The starting design was an antibody Fv, a heavy-chain and a light-chain variable domain, set against a DUF1232 domain-containing protein from Gammaproteobacteria. It had no reliably predicted way of sitting on that target. All structures and binding effects described here were computed, and none were measured.

Target sequence, possibly one domain of the protein: MNEQEAKEKLESSSRKVTDKDIQHVLDKEQIIEEKVQKSGTLRKYFNVVKSMYGLVKAYWKGEYREIPWFTIAAIVTALLYVFNPLDVLPDVIPFLGLTDDALILAVCLKLVQQDLDDYEAWRAENDSPGSEHPDTNIE

Starting Fv: VH: QVQLQESGPGLVKPSETLSLTCTVSGGSEKPYVYTWIRQPPGKGLEWIGYINISGKTDYNPSLKSRVTISVDTSKSQFSLKLSSVTAADTAVYYCATIGQGDSITYYYTDVWGHGTTVTVSS VL: DIQMTQSPSSVSASVGDRVTITCRASQGISDYLAWYQQKPGKAPKLLIYAASTLQSGVPSRFSGSGSGTDFTLTISSLQPEDFATYYCQQFFDLPFTFGQGTKVEIK

Backbone model:
């Protein structure tokens, strides 16, 4: 699967996301984070995945709602594909790579990076005094 | 309305390789994921493994060292090879599709073949 | 591997009876569970997926419930065509294991 195919698939699947899917991705947090942390190809996304979960949790609890629905839906879709034991996108298009999880996370990050950065800035302002920018921010 | 048909030898000698083919026909859309399942006489169902149309596979760890599943999309076929068979591999073998529900995370075994009996005997 | 344990292994029942079959997972599987019916000499047939969603064409006397580790298939009023063996299958993680089956027999 190439980047353009992955982008189109992520966008189309994201339009089908419901509140039930948000609950499912939150139920699987520990398993997904462990998979990412232990995977040679996914490990570089560990901090990004933790940030994505922080955002989805804050959204789900009503603590941070100033965010486009597409951003939540794209993150939920990407994280559910990382967990997906069949390791495929749900539509008909054939895929070429064995690292589809990494490609989906990379494409998701390209689509949602600004919103994720805005969330991390909001979180930093609400969790600690001052406006210090963490060195661990992923761009 | 996708239909599946298993084919292959019904009798295989111990230590040889069991080889089965599943032919996919009908339906207006191609299933994305195919699976093999077996059922020893008078016993329950055992999941063997899957293959998707991109060629990605995963197998039951109990069989992983002996099993290969492959797909030929040009012939609408997928296959099972199980090496070094013993009497314990005697079973009805089913090919099947994995379907997806109304959420991107829900799966089920959808369309089943008729099953083919494979006996491992001298 | 996630083990799926069904109980009872068999049940003897009469037409019209309410029949309850349970499936227990060795770890939490959320609601990623399907139920199948198999008659002798035939391939299994899907009844329920996502623990409780009835497949199209399946009679409404079949229902499923549960989440986490404990799941139930209920036949509210057993019919002659319902004498069969029933299996659960989990789709939470590979390998996608089945329960050992529950045989529903005529009393």
């Amino acid at each position: 699967m190439n980047e353009q195919e992955a982008k189109e698939k992520l966008e189309s699947s994201s339009r089908k996301v419901t509140d039930k899917d948000i609950q499912h991705v939150l139920d699987k947090e520990q398993i997904i984070e462990e998979k990412v942390q232990k995977s040679g190809t996914l490990r570089k996304y560990f901090n990004v995945v933790k940030s994505m979960y922080g955002l989805v949790k804050a959204y789900w609890k009503g603590e941070y709602r100033e965010i486009p629905w597409f951003t939540i839906a794209a993150i939920v879709t990407a994280l559910l594909y990382v967990f997906n034991p069949l390791d495929v996108l749900p539509d008909v298009i054939p895929f070429l790579g064995l690292t589809d999880d990494a490609l989906i996370l990379a494409v998701c990050l390209k689509l949602v990076q600004q919103d994720l950065d805005d969330y991390e800035a909001w979180r930093a302002e609400n969790d600690s005094p001052g406006s210090e920018h963490p060195d661990t921010n992923i761009e | 309305q996708v239909q599946l048909q298993e084919s292959g030898p019904g009798l295989v000698k111990p230590s040889e390789t069991l080889s089965l083919t599943c032919t996919v026909s009908g339906g207006s859309e191609k299933p994305y994921v195919y699976t093999w399942i077996r059922q020893p006489p008078g016993k329950g169902l055992e999941w063997i493994g899957y293959i998707n149309i991109s060629g990605k596979t995963d197998y039951n760890p109990s069989l992983k060292s002996r099993v290969t599943i492959s797909v030929d999309t040009s012939k609408s076929q997928f296959s099972l090879k199980l090496s070094s068979v013993t009497a314990a591999d005697t079973a009805v073998y089913y090919c099947a599709t994995i379907g997806q529900g109304d959420s991107i995370t829900y799966y089920y075994t959808d369309v089943w073949g008729h099953g083919t009996t494979v006996t491992v005997s001298s | 591997d996630i083990q799926m344990t069904q109980s009872p292994s068999s049940v003897s029942a009469s037409v019209g009876d309410r029949v309850t079959i349970t499936c227990r997972a060795s770890q939490g599987i959320s609601d990623y569970l399907a139920w199948y019916q198999q008659k002798p000499g035939k391939a299994p047939k899907l009844l329920i997926y996502a623990a409780s969603t009835l497949q199209s064409g399946v009679p409404s006397r079949f229902s499923g419930s549960g989440s986490g580790t404990d799941f139930t298939l209920t036949i509210s009023s057993l019919q002659p065509e319902d004498f069969a063996t029933y299996y659960c299958q989990q789709f939470f993680d590979l390998p996608f294991t089945f329960g050992q089956g529950t045989k529903v027999e005529i009393k």

Residues are numbered sequentially along each chain, not by an antibody scheme.

The first mutant was heavy-chain S103->F + I104->P, in CDR-H3. Without a settled pose, neither old residue had contacts to describe. Binding after the two mutations was predicted to be stronger, and this mutant became the current lead. F103 lay against the target's helical T77, while P104 only grazed target L80. The ring may have supplied a hydrophobic anchor and the proline may have stiffened the loop, but their effects were not separated.

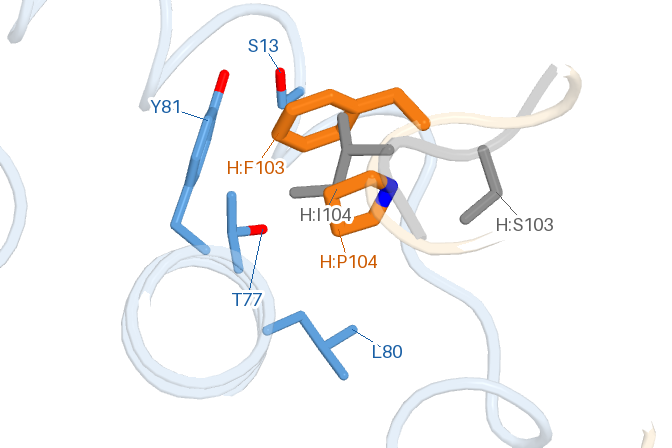
Heavy-chain S103->F + I104->P near target T77, L80 and Y81, with the old binder laid onto the new pose, old side chains in gray, new ones in orange and target residues in blue. Dashes in these pictures mark polar contacts in a single prediction; the discussion ignores those that don't recur across predictions.

Heavy-chain Y50->K + light-chain F92->T replaced two aromatics. Y50, in CDR-H2, had hydrogen-bonded to the backbone of target P85 and rested on L86; F92, in CDR-L3, had covered target K28, I31 and F83. Status of the pair: predicted affinity greatly diminished versus the current lead. No dependable pose remained, and both mutations were dropped. Losing nonpolar surface at two sites was a likely cause, though neither could be blamed individually.

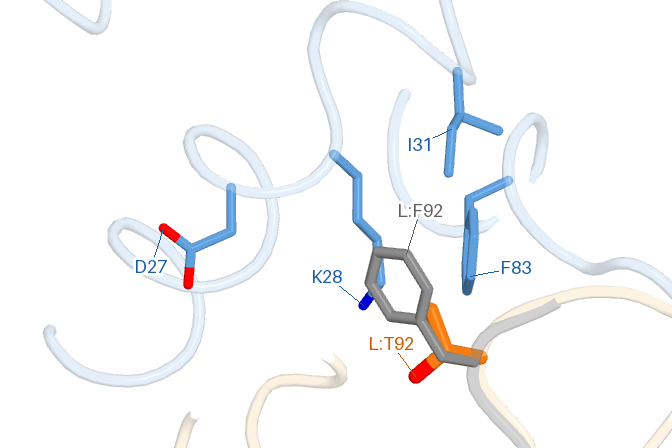
Light-chain F92->T near target K28, I31 and F83, with the mutant laid onto the earlier pose.

Light-chain Y32->P altered a CDR-L1 tyrosine that lay against the target's helical H24 and K28 and hydrogen-bonded to K28. For this mutant, computed binding was weaker than that of the current lead. Its placement became uncertain, and Y32 stayed. Proline offers neither an aromatic face nor a side-chain hydrogen bond, and it may also have distorted the loop.

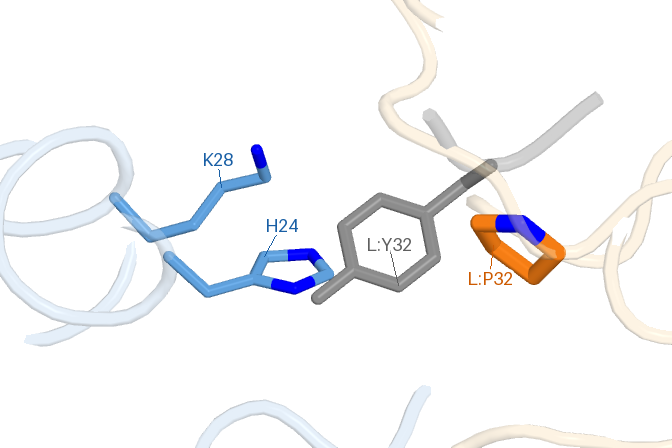
Light-chain Y32->P beside target H24 and K28.

Heavy-chain Y106->H changed a CDR-H3 residue that both touched and hydrogen-bonded to target H24. Per the model, the mutation probably impaired recognition of the target severely, and it was set aside. The complex no longer had a well-defined arrangement. Histidine is also a ring that can hydrogen-bond, but it may have been too short to stand in for tyrosine here.

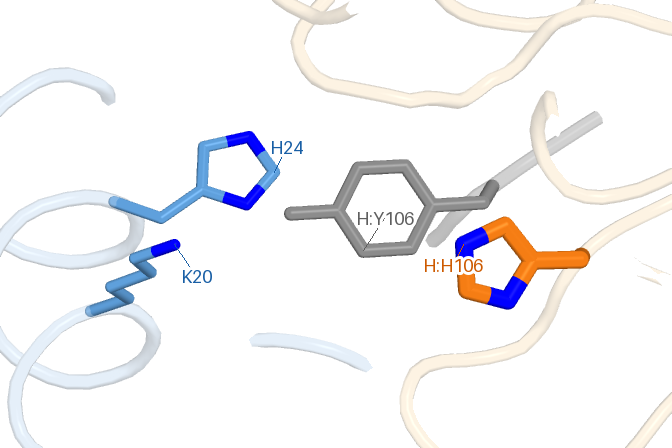
Heavy-chain Y106->H with target K20 and H24.

Light-chain D31->N neutralized a CDR-L1 aspartate that formed a salt bridge with target K20 and a hydrogen bond with H24. The binder with this mutation was expected to bind far less avidly than the current lead, so D31 was kept. The mutant could not be placed with confidence. Asparagine nearly matches aspartate in shape, which pointed to the negative charge as the property that mattered opposite K20.

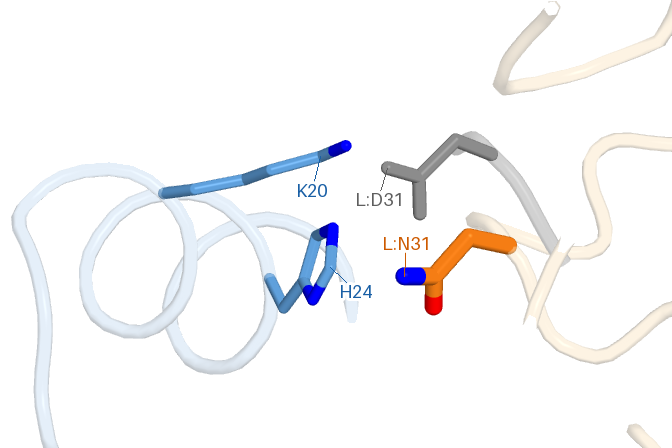
Light-chain D31->N facing target K20 and H24.

Light-chain Y32->K returned to the tyrosine that lay along target H24 and K28 and hydrogen-bonded to the latter. Had it been adopted, the target would have been held much more weakly, by prediction. No reliable pose emerged, and the current lead stood. The mutation removed the ring and put a positive charge near target K28, where repulsion plausibly added to the loss.

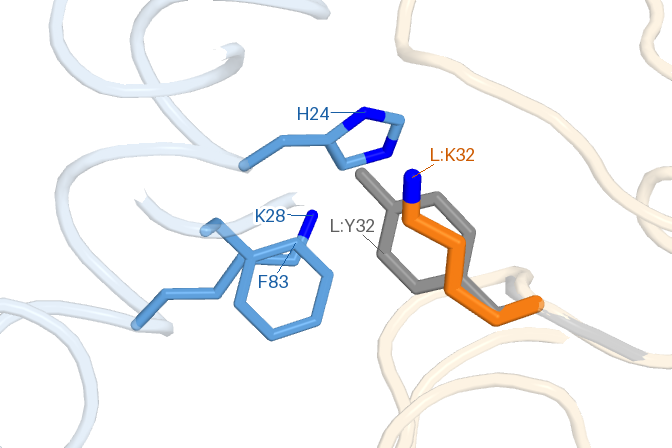
Light-chain Y32->K near target H24, K28 and F83, with the mutant laid onto the earlier pose.

Heavy-chain Y106->D put a small acid in place of the ring that touched and hydrogen-bonded to target H24. Modelled binding after this mutation was far weaker, and it was not taken up. The pose was again unresolved. With both histidine and aspartate faring badly, tyrosine's bulk or reach seemed important in this lead, whether for meeting H24 or for shaping CDR-H3.

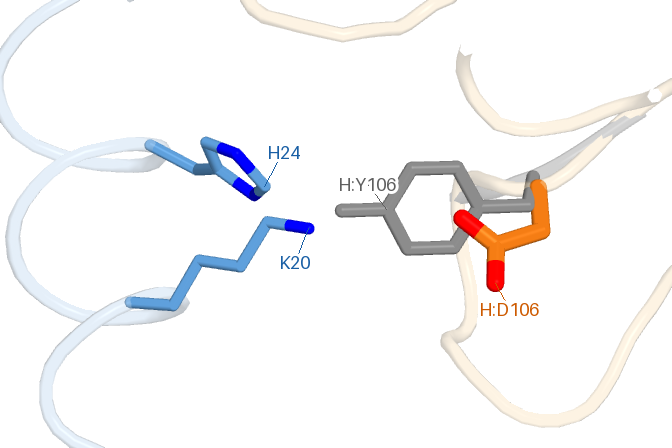
Heavy-chain Y106->D near target K20 and H24, with the mutant laid onto the earlier pose.

Light-chain S30->D added a charge to CDR-L1, where serine had only brushed target H24 and D27. Status of the mutation: predicted affinity improved, making this the current lead. D30 sat against both residues and formed a salt bridge with target K28, which apparently outweighed the like charge of D27 close by. Meanwhile, heavy-chain Y106 lost its contacts with H24 and light-chain Y32 lost its hydrogen bond to K28, so those interactions were not indispensable in this setting.

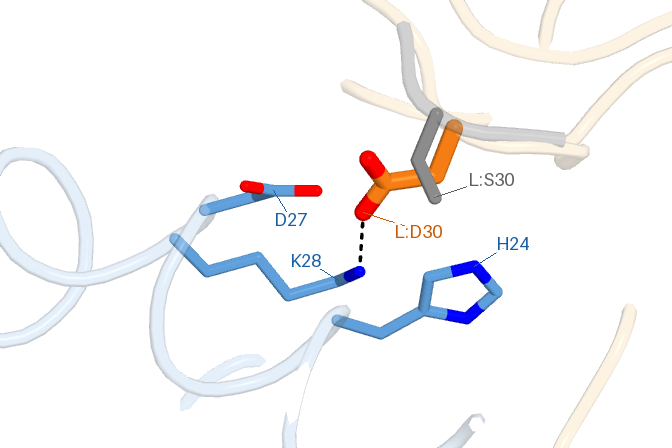
Light-chain S30->D among target H24, D27 and K28.

Heavy-chain Y107->N shrank a CDR-H3 residue that hydrogen-bonded to N84 and lay against N84 and L86 in a target loop. The computed binding of this mutant was about on par with that of the current lead, which stayed unchanged. N107 kept the hydrogen bond and the L86 contact, and light-chain L94 came to touch target P85. An aromatic ring did not appear necessary at this position.

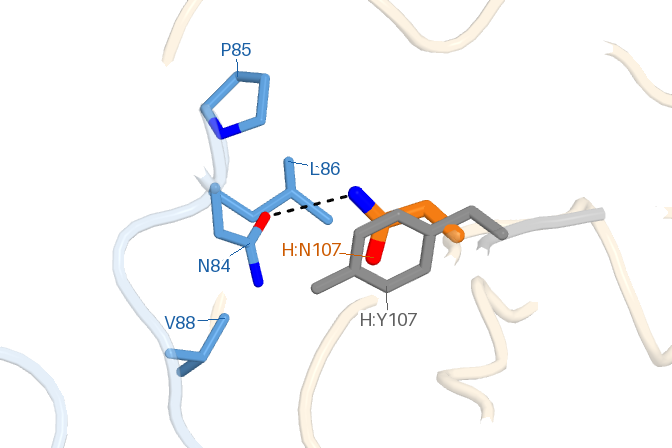
Heavy-chain Y107->N by target N84, P85, L86 and V88.

Heavy-chain F103->N replaced a ring that, in the current lead, nestled among target S13, K16, V17, T77, L80 and Y81. Per the model, this probably impaired recognition, and F103 was retained. N103 exchanged all that packing for a hydrogen bond to target D21. Elsewhere, heavy-chain T105 reached target L80, light-chain Y32 regained its bond to K28, and light-chain L94 touched P85. These gains apparently could not make up for vacating a largely nonpolar site.

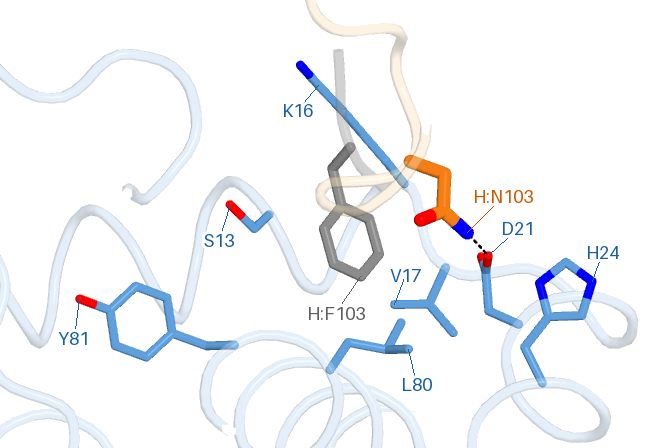
Heavy-chain F103->N with target S13, K16, V17, D21, L80 and Y81.

Heavy-chain F103->Y added just a hydroxyl to the same ring, which bridged target S13, K16 and V17 on one side and T77, L80 and Y81 on the other. This binder was expected to bind less avidly than the current lead and was passed over. Y103 still met T77, L80 and Y81 but no longer the other three. The site seemed to suit a plain hydrophobic ring, with little room or reward for a polar tip.

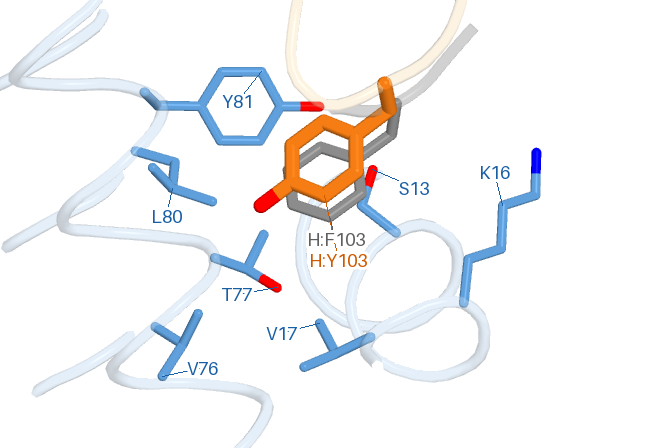
Heavy-chain F103->Y with target S13, K16, V17, T77, L80 and Y81.

Light-chain D30->F put a hydrophobic ring in place of the aspartate that touched target H24 and D27 and paired with K28. Were it adopted, the model indicated, the target would be held far more weakly, so D30 stayed. F30 lay against D27 and K28, and light-chain Y32 recovered its hydrogen bond to K28, but the salt bridge was gone. This charged stretch of helix seemed to reward a complementary charge more than added bulk.

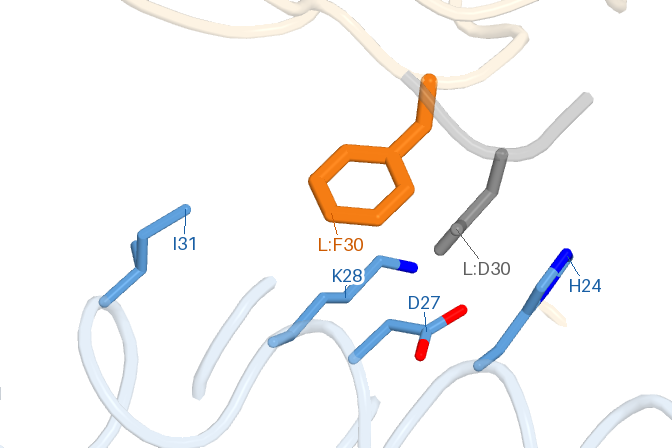
Light-chain D30->F near target H24, D27, K28 and I31.

Light-chain Y32->H changed the tyrosine that now rested on target K28 and F83 without a hydrogen bond. Binding after the mutation was predicted to be stronger, and the mutant became the current lead. H32 kept both packing contacts and added a hydrogen bond to K28. Unlike proline or lysine, histidine preserved a flat ring, and its smaller size may have positioned a bonding atom better beside the K28 salt bridge with light-chain D30.

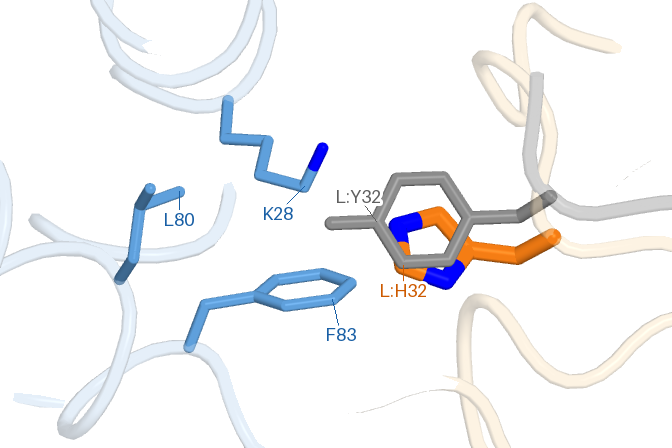
Light-chain Y32->H beside target K28, L80 and F83.

Heavy-chain Y107->L put an aliphatic side chain where tyrosine had hydrogen-bonded to target N84 and touched N84, P85 and L86. Status of the mutation: predicted affinity improved over the current lead, which it replaced. L107 lay against P85 and L86, heavy-chain Q100 took over hydrogen bonding to N84, and light-chain D30 made contact with target D27. Since asparagine had also been tolerated, the ring looked dispensable; leucine probably suited the nonpolar P85 and L86 better while another residue satisfied N84.

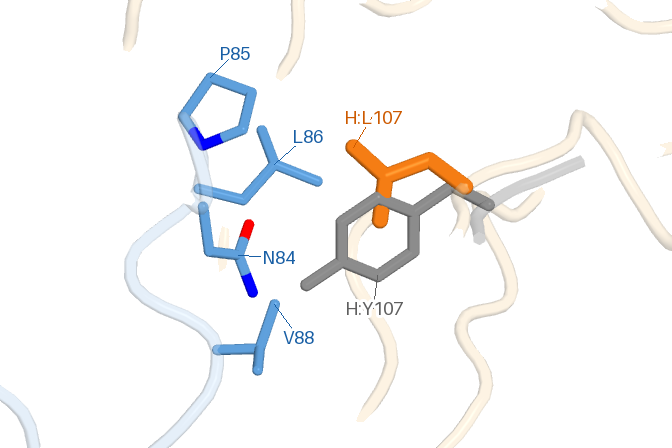
Heavy-chain Y107->L by target N84, P85, L86 and V88.

Light-chain H32->E swapped in an acid for the ring that hydrogen-bonded to target K28 and lay against K28 and F83. This mutant's modelled binding was far weaker than that of the current lead, and H32 was kept. No trustworthy pose was found. Although glutamate could in principle pair with K28, it lacked a ring and may have crowded negative charge next to light-chain D30 and D31. Every non-aromatic residue tried here had fared poorly.

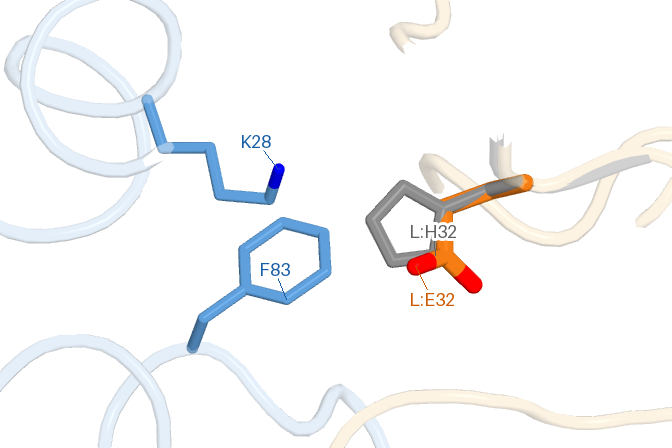
Light-chain H32->E near target K28 and F83, with the mutant laid onto the earlier pose.

Light-chain L94->M varied a CDR-L3 residue that rested on target P85. Per the model, it probably left recognition about intact, and the current lead kept its leucine. M94 made the same contact, suggesting that either medium-sized nonpolar side chain could serve there.

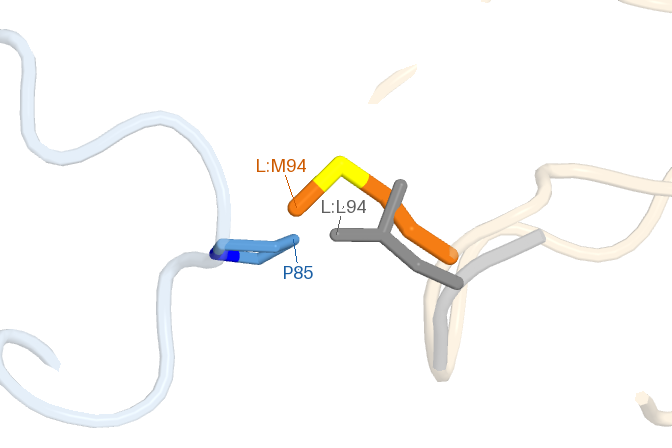
Light-chain L94->M next to target P85.

Light-chain F96->V shortened a CDR-L3 side chain that lay against target P85 and L86. The binder with this mutation was expected to bind far less avidly than the current lead, and it was discarded. V96 made no consistent contact with the target. Light-chain F91 and L94 picked up target L86, and heavy-chain Y32 reached P90, but heavy-chain V33 lost L86, Q100 lost its bond to N84, and F103 lost K16. Valine was probably too small to support the target loop, letting the wider interface shift.

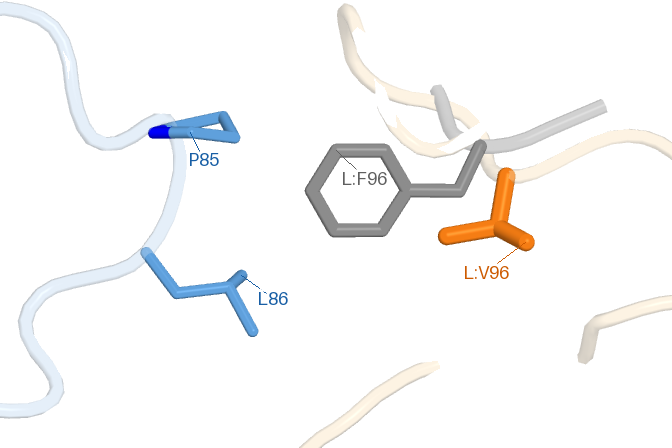
Light-chain F96->V near target P85 and L86.

The best design overall carried heavy-chain S103->F + I104->P + Y107->L and light-chain S30->D + Y32->H. It had a confidently modelled interface and was predicted to bind far better than the starting Fv.

Final Fv: VH: QVQLQESGPGLVKPSETLSLTCTVSGGSEKPYVYTWIRQPPGKGLEWIGYINISGKTDYNPSLKSRVTISVDTSKSQFSLKLSSVTAADTAVYYCATIGQGDFPTYLYTDVWGHGTTVTVSS VL: DIQMTQSPSSVSASVGDRVTITCRASQGIDDHLAWYQQKPGKAPKLLIYAASTLQSGVPSRFSGSGSGTDFTLTISSLQPEDFATYYCQQFFDLPFTFGQGTKVEIK

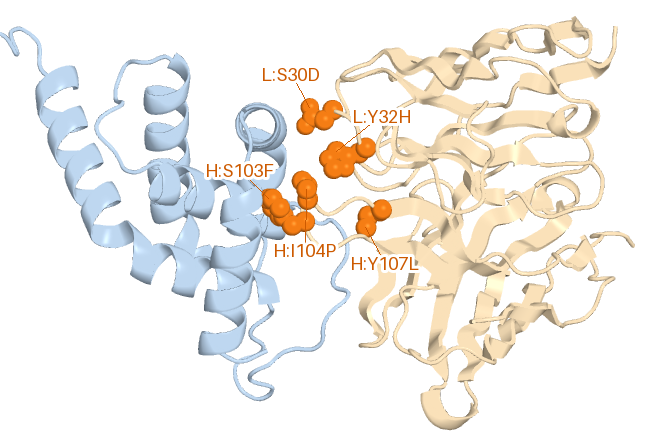
The whole final complex, with the target in pale blue, the binder in pale orange and side chains that differ from the start as orange spheres.

The predictions favored a binder that met three parts of this target. At the site between target S13, K16, V17, T77, L80 and Y81, they favored phenylalanine at heavy-chain 103 over asparagine or tyrosine. Next to it, heavy-chain D102 formed a salt bridge with target K9, though that position was never varied.

Around target P85 and L86, they favored nonpolar cover: a large ring at light-chain 96, leucine at heavy-chain 107, and leucine or methionine at light-chain 94. Heavy-chain V33, Y50 and I98 also surrounded L86, while Q100 hydrogen-bonded to target N84.

Along the helix bearing target K20 and K28, they favored aspartates at light-chain 31 and 30 to pair with those lysines. Light-chain 32 did best with an aromatic ring that could hydrogen-bond, histidine in particular, and it shared target K28 and F83 with light-chain F92.

The changes to avoid, on these predictions, were removing either light-chain aspartate, putting proline or a charged chain at light-chain 32, adding polarity at heavy-chain 103, shrinking light-chain F96, and replacing heavy-chain Y50 and light-chain F92 together. Heavy-chain Y106 was also safer left alone, although it made no steady target contact in the final model.